Client: Which surface does this 64-residue minibinder cover on its target, a bacterial BrnT family toxin?

Target: MKIEYDSDKNKWNIDNRNLSFEQAADLDWSTAQIIEDVRKDYPETRFVATIYLHKRLHILCFTPVHGGIRVISFRKANSREVKRYEQATIDR

Starting binder: QRLSASIRRGYREAYRNGAPEEIKDAFRAQIIEELRRRLGGDVDPEELEELSDEEFDRLLERLQ

Predicted complex (target, then binder):
């Protein structure tokens, strides 16, 4: 899968979160819960996935592109986000 | 039937842009879950999962 991103944002994420955007290539999309990101007047539609990377739940802000995704932000989920995800899975 | 218009657009963008199958499947699964919640027991998720991309897109058009 192709992973597109702003290189400065990726460097910040590595330096501050020890998390490269390139690791988004290993996301388990079968675990994804997706919503639209409506927090801002973005010129493009953005989505937020709550999704597993290996055994840890993450929050990915992204847009689908040809052959992959454009990553806007990528971080570990906090405890409240984990609880929300787990509740949504049970309610299925 | 009021589905999230943005999640439906996400599926169509992924489909049109040639996004990987697992990403299309993730948007589709989200749409199916919303349909199940809104329509209840009359919805068979397996039937919806078996539709082609074209059939699924046409279904979404009818539900607008």
């Amino acid at each position: 899968m192709k992973i597109e991103y702003d290189s400065d944002k990726n460097k910040w994420n590595i330096d501050n979160r020890n998390l490269s955007f390139e690791q988004a290539a290993d996301l388990d999309w079968s675990t994804a819960q997706i919503i639209e990101d409506v927090r801002k007047d973005y010129p493009e539609t953005r989505f937020v996935a709550t999704i597993y990377l290996h055994k840890r739940l993450h929050i990915l802000c992204f847009t689908p592109v040809h052959g992959g995704i454009r990553v806007i932000s990528f971080r570990k989920a906090n405890s409240r986000e984990v609880k929300r995800y787990e509740q949504a899975t049970i309610d299925r | 039937q009021r589905l999230s218009a943005s999640i439906r657009r996400g599926y169509r963008e992924a489909y049109r842009n040639g996004a990987p199958e697992e990403i299309k499947d993730a948007f589709r699964a989200q749409i199916i879950e919303e349909l199940r919640r809104r329509l209840g027991g009359d919805v068979d998720p397996e039937e919806l999962e078996e539709l082609s991309d074209e059939e699924f897109d046409r279904l979404l058009e009818r539900l607008q």

Consultant: It covers a largely hydrophobic patch formed by target I34, F47, F62 and P64 on the strands, with M1 and W29 alongside. The binder's first two helices lie across it, and their connecting loop meets target H66 and G67. All structures and outcomes here are computed, not measured.

Client: Is the binder expected to get better or worse with E to K at position 22 and D to Q at position 25?

Consultant: In the second helix, binder E22 rests against target M1 and W29, while D25 has no lasting contact. Predicted binding stays comparable, so the start remains the working design. K22 keeps both partners, suggesting that charge matters little there.

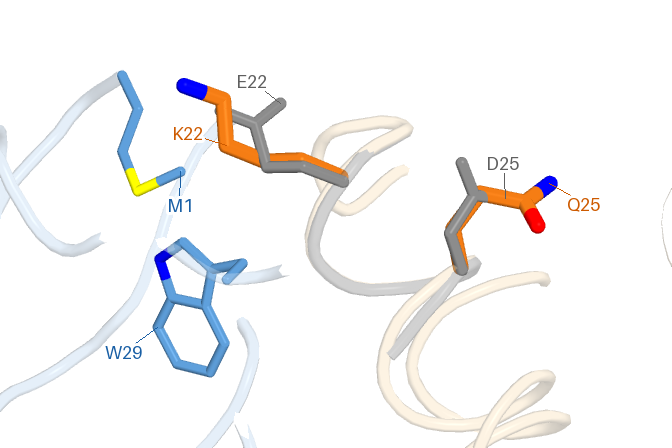
E to K at position 22 and D to Q at position 25, with old side chains gray, new ones orange, and target M1 and W29 blue. Throughout, dashed lines are the polar contacts of just the one model drawn; the text follows the consensus of the predictions, so the two can differ.

Client: Is it predicted to bind better with Q to Y at position 30 and E to Q at position 33?

Consultant: Binder Q30 hydrogen-bonds to the backbone of target I34, and E33 lies against target R92. No, predicted binding is worse. The candidate has no reliable placement, but tyrosine may be unable to reproduce glutamine's hydrogen bond.

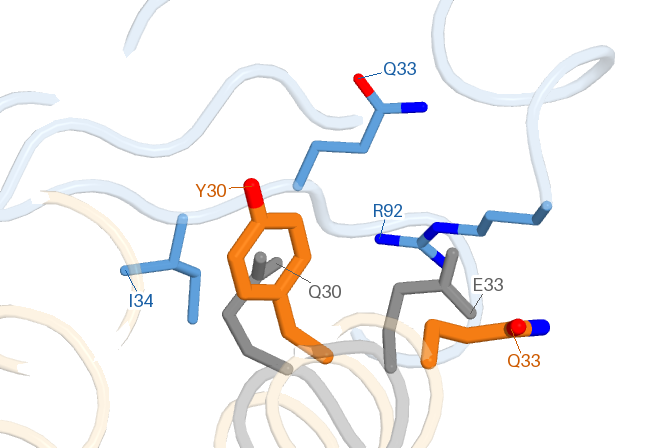
Q to Y at position 30 and E to Q at position 33, with target Q33, I34 and R92.

Client: Summarise the effect of I to F at position 7, N to T at position 17 and A to T at position 19.

Consultant: Binder I7, in the first helix, touches target I34, I35 and F47. In the binder's loop, N17 makes a backbone hydrogen bond to target H66, and A19 grazes that region. Expect reduced binding. The pose is uncertain, though phenylalanine might crowd the strands.

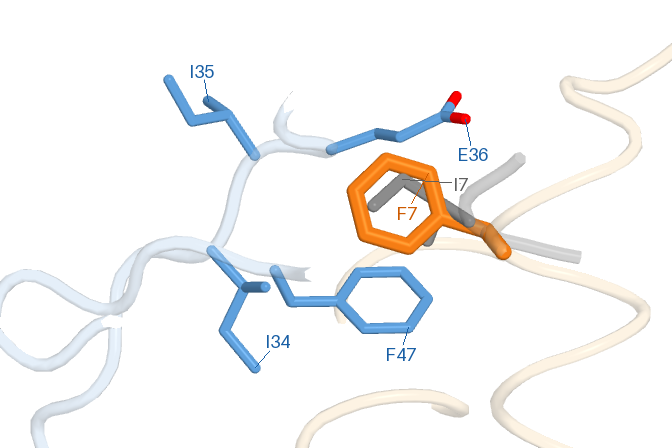
I to F at position 7, with target I34, I35, E36 and F47.

Client: Would you expect a better or worse binder with E to S at position 13 and P to V at position 20?

Consultant: Binder E13 brushes target T45 and F47, while the loop's P20 meets target M1, G67 and G68. A worse binder is predicted. No dependable pose emerges; branched valine may fit the turn poorly.

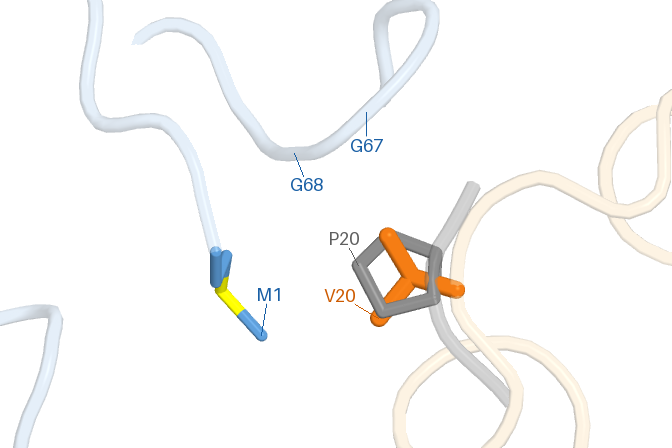
P to V at position 20, with target M1, G67 and G68.

Client: Does modelled binding improve with G to E at position 10 and E to F at position 22?

Consultant: Binder G10 just reaches target F47 and P64, and E22 touches target M1 and W29. No, it is predicted to worsen. The placement is unresolved, but putting a charge beside target F47 could be costly.

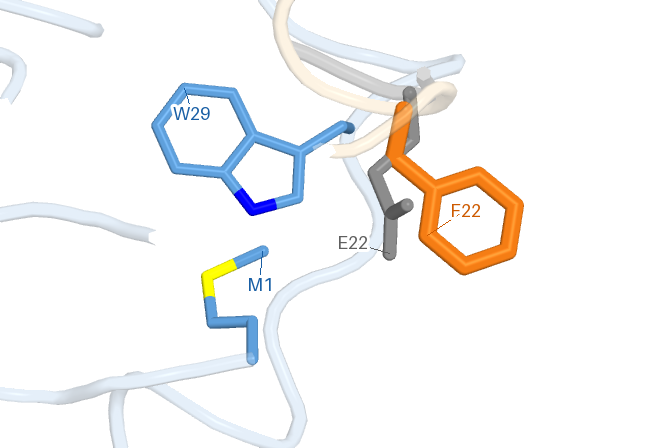
E to F at position 22, with target M1 and W29.

Client: What follows from N to I at position 17, E to W at position 22 and A to Y at position 26?

Consultant: Binder N17 bonds to target H66, E22 meets target M1 and W29, and A26 skims target W29, A32 and I34. Modelled binding is reduced, with no trustworthy pose. Two large rings a helical turn apart may overcrowd this face.

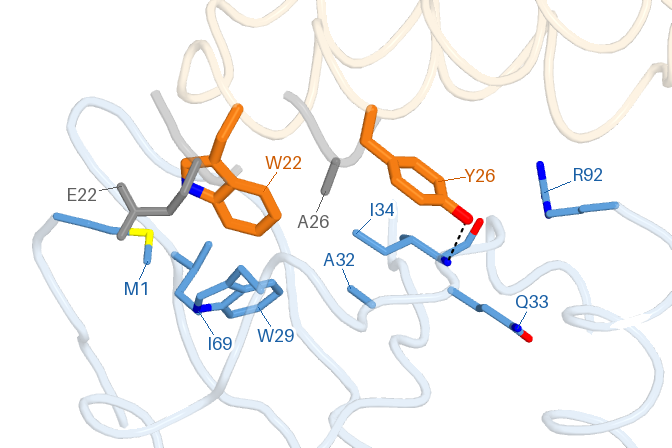
E to W at position 22 and A to Y at position 26, with target M1, W29, A32 and I34.

Client: Could you assess F to Y at position 27 with R to G at position 36?

Consultant: In the second helix, binder F27 nestles among target I34, F47, F62 and P64; R36 has no regular partner. This is a worse binder by prediction, and its position is unclear. Burying a hydroxyl could hurt, as could glycine loosening the helix.

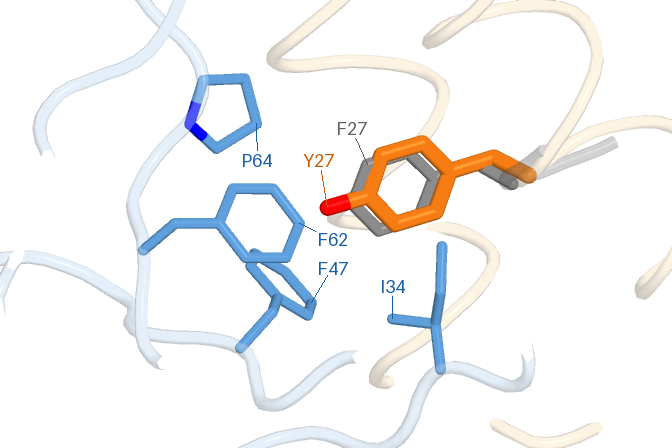
F to Y at position 27, with target I34, F47, F62 and P64.

Client: Is it expected to bind better with I to L at position 7 and I to V at position 23?

Consultant: The working design is still the start, whose I7 touches target I34, I35 and F47, and whose I23 touches target M1, W29 and I69. Yes, predicted binding is better, and this becomes the working design.

Binder V23 keeps those partners, while L7 keeps only target I34. Binder R36 now meets target R92 and hydrogen-bonds to the backbone of target D91, while binder A14 leaves target P64. The helices may settle differently, but neither substitution can be credited alone.

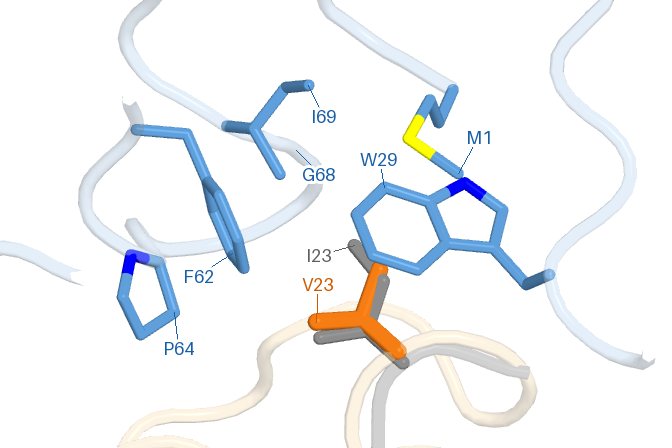
I to V at position 23, with target M1, W29 and I69.

Client: Sum up E to V at position 13 with F to L at position 27.

Consultant: Binder E13 grazes target P64, and F27 occupies the hydrophobic centre. Predicted binding is greatly reduced. With no reliable pose, I can only suggest that leucine underfills the ring's space.

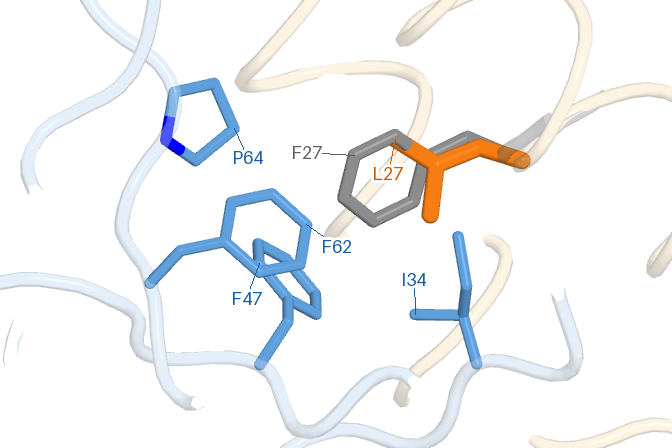
F to L at position 27, with target I34, F47, F62 and P64.

Client: Is the prediction better or worse with R to N at position 9, G to E at position 10 and F to I at position 27?

Consultant: Binder R9 brushes target T45, G10 brushes target F47 and P64, and F27 holds the centre. A far worse binder is predicted, with no settled placement. Removing the ring and adding a charge nearby may both be unfavourable on this nonpolar surface.

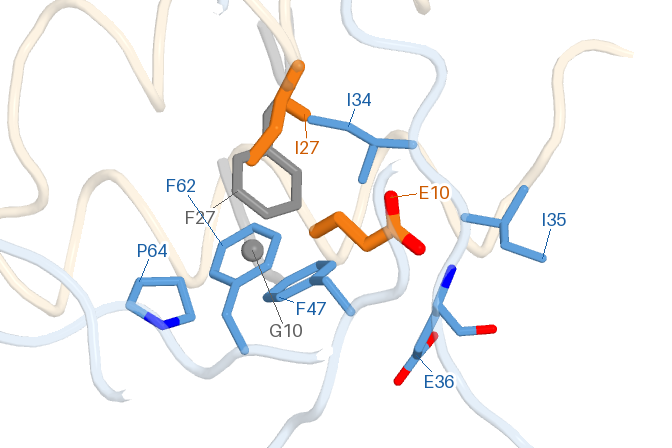
F to I at position 27 and G to E at position 10, with target I34, F47, F62 and P64.

Client: Does computed binding improve with G to M at position 10, E to V at position 13 and P to A at position 20?

Consultant: Binder G10 and E13 only skim target P64, with G10 also near target F47; P20 meets target M1, G67 and G68. Yes, predicted binding is far better, and all three enter the working design.

Binder M10 now presses against target I34 and F47, and V13 against target F47 and P64, while A20 retains only target M1. Binder R9 gains target E36, and binder G18 takes over N17's bond to target H66. Binder L7 loses its packing and R36 its hydrogen bond. Fuller coverage of the hydrophobic patch probably outweighs those losses, though individual contributions are unknown.

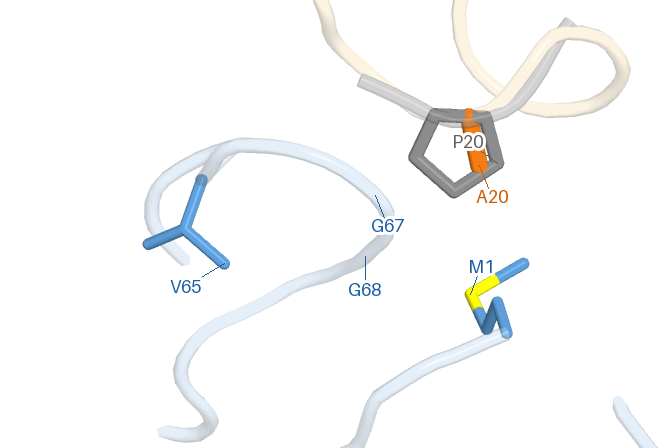
P to A at position 20, with target M1, V65, G67 and G68.

Client: What is the consequence of A to L at position 5, A to Q at position 26 and E to R at position 33?

Consultant: Binder A5 has no lasting contact, A26 now rests on target W29, and E33 on target R92. Expect greatly reduced binding. Binder L5 stays unengaged, while Q26 meets target A32 and I34, bonding to the A32 backbone. However, binder R33 puts positive charge beside target R92, and binder S6 loses its hydrogen bond to target E36. Repulsion and a shifted fit are plausible causes.

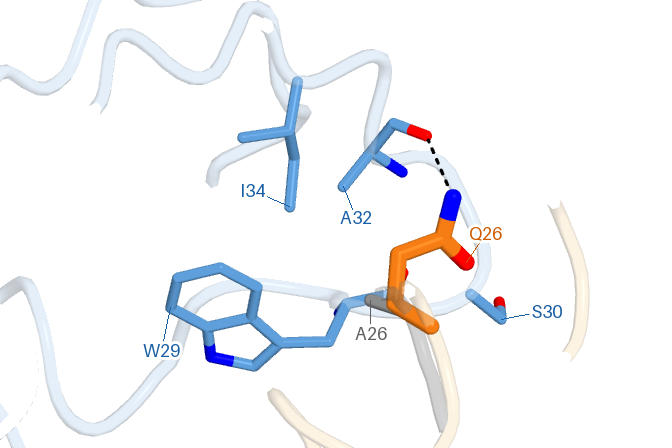
A to Q at position 26, with target W29, S30, A32 and I34.

Client: How would you judge A to T at position 20 with Q to Y at position 30?

Consultant: Binder A20 touches target M1, and Q30 both touches target I34 and bonds to its backbone. The prediction is a far worse binder, without a dependable pose. Both candidates carrying Y30 fare poorly, hinting that glutamine's bond matters, though neither isolates it.

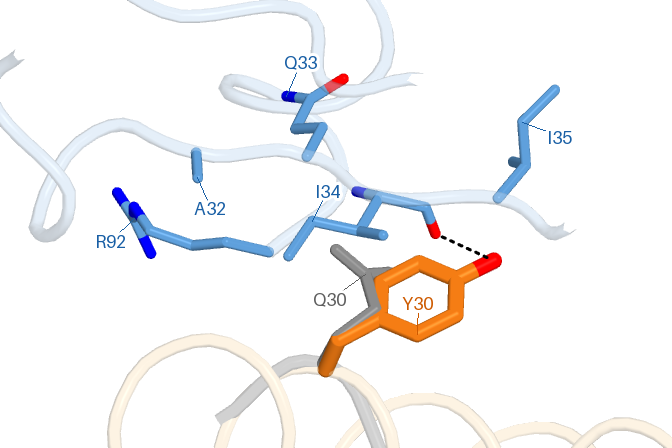
Q to Y at position 30, with target A32, Q33, I34 and I35.

Client: Is it predicted to bind better with R to Q at position 12 and N to S at position 17?

Consultant: Neither binder R12, in the first helix, nor N17 has a persistent target contact at this stage. Yes, predicted binding is better, and both substitutions join the working design. The new residues have no such contacts either, so the interface does not explain the gain.

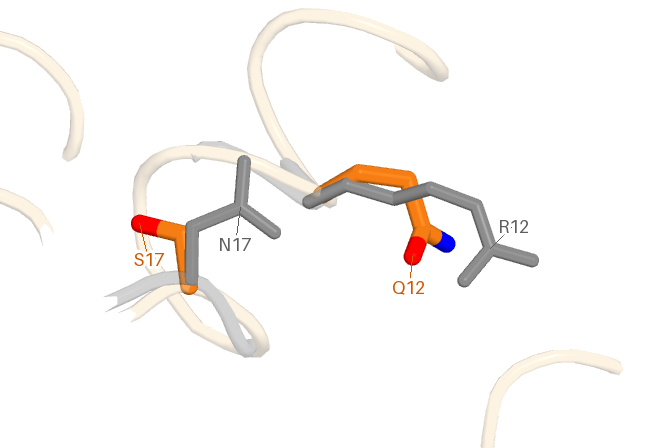
R to Q at position 12 and N to S at position 17, with no target residue near enough to draw.

Client: Summarise L to V at position 3, Y to F at position 11 and F to L at position 27.

Consultant: Binder L3 and Y11, in the first helix, lack regular target partners, whereas F27 contacts target I34, F47, F62 and P64. Computed binding is greatly reduced. Binder V3 and F11 remain unengaged, and L27 reaches only target I34. Binder M10 and A19 gain contacts, but S6 and R9 lose packing against target E36. Leucine seems unable to span the patch.

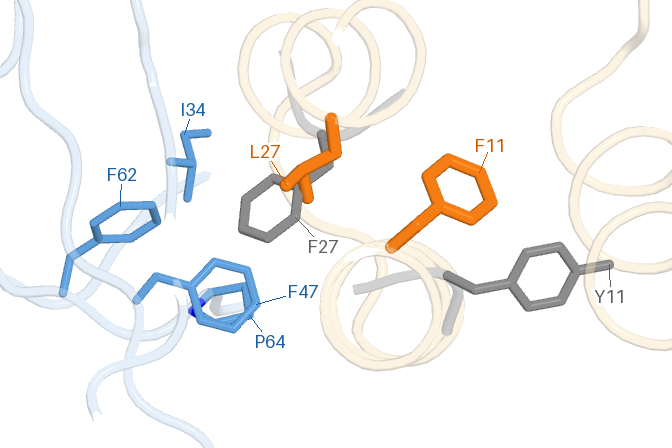
F to L at position 27 and Y to F at position 11, with target I34, F47, F62 and P64.

Client: Is the prediction better or worse with F to L at position 27, P to V at position 45 and D to A at position 57?

Consultant: Binder F27 has the same central partners, while P45 and D57, in the third and fourth helices, have no stable target contact. A far worse binder is predicted. Binder V45 and A57 add no contacts, and L27 again keeps only target I34. The same loss with different accompanying substitutions points to the missing ring.

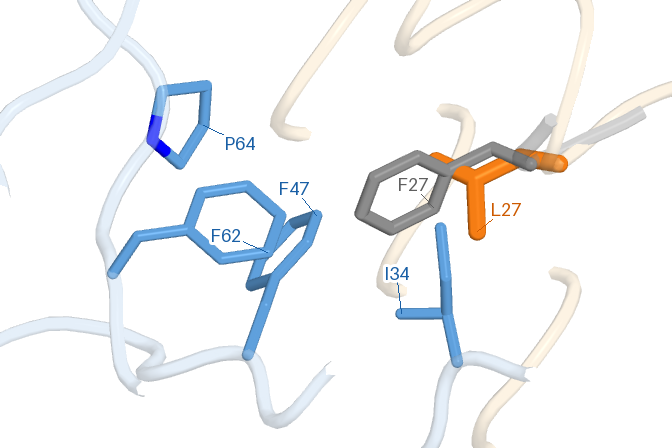
F to L at position 27, with target I34, F47, F62 and P64.

Client: Which design comes out best overall?

Consultant: The working design carrying L7, M10, Q12, V13, S17, A20 and V23. It is predicted to bind far better than the start, with a confidently modelled interface.

Its sequence: QRLSASLRRMYQVAYRSGAAEEVKDAFRAQIIEELRRRLGGDVDPEELEELSDEEFDRLLERLQ

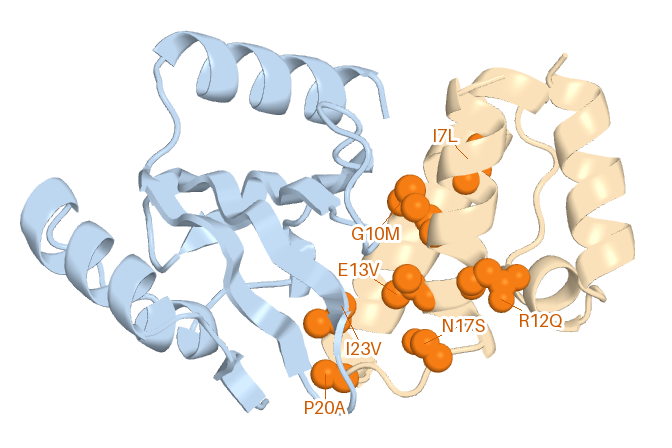
The whole final complex, with the target pale blue, the binder pale orange and side chains that differ from the start as orange spheres.

Client: What does this target want from a binder?

Consultant: The predictions favor phenylalanine at binder position 27, spanning target I34, F47, F62 and P64, with nonpolar M10 and V13 extending the coverage. Near target M1 and W29, they favor compact binder residues, A20, V23 and A26, while position 22 accepts glutamate or lysine.

Around that core they favor polar anchors: binder S6 hydrogen-bonding and R9 forming a salt bridge to target E36, binder Q30 bonding to the target I34 backbone, and the binder G18 backbone bonding to target H66 and G67. Binder E33 suits the positive target R92.

Because substitutions come in groups, the cautions are inferences: avoid replacing binder F27 or Q30, negative charge at position 10, branched side chains at 20, bulky rings at 22 and 26, and positive charge at 33.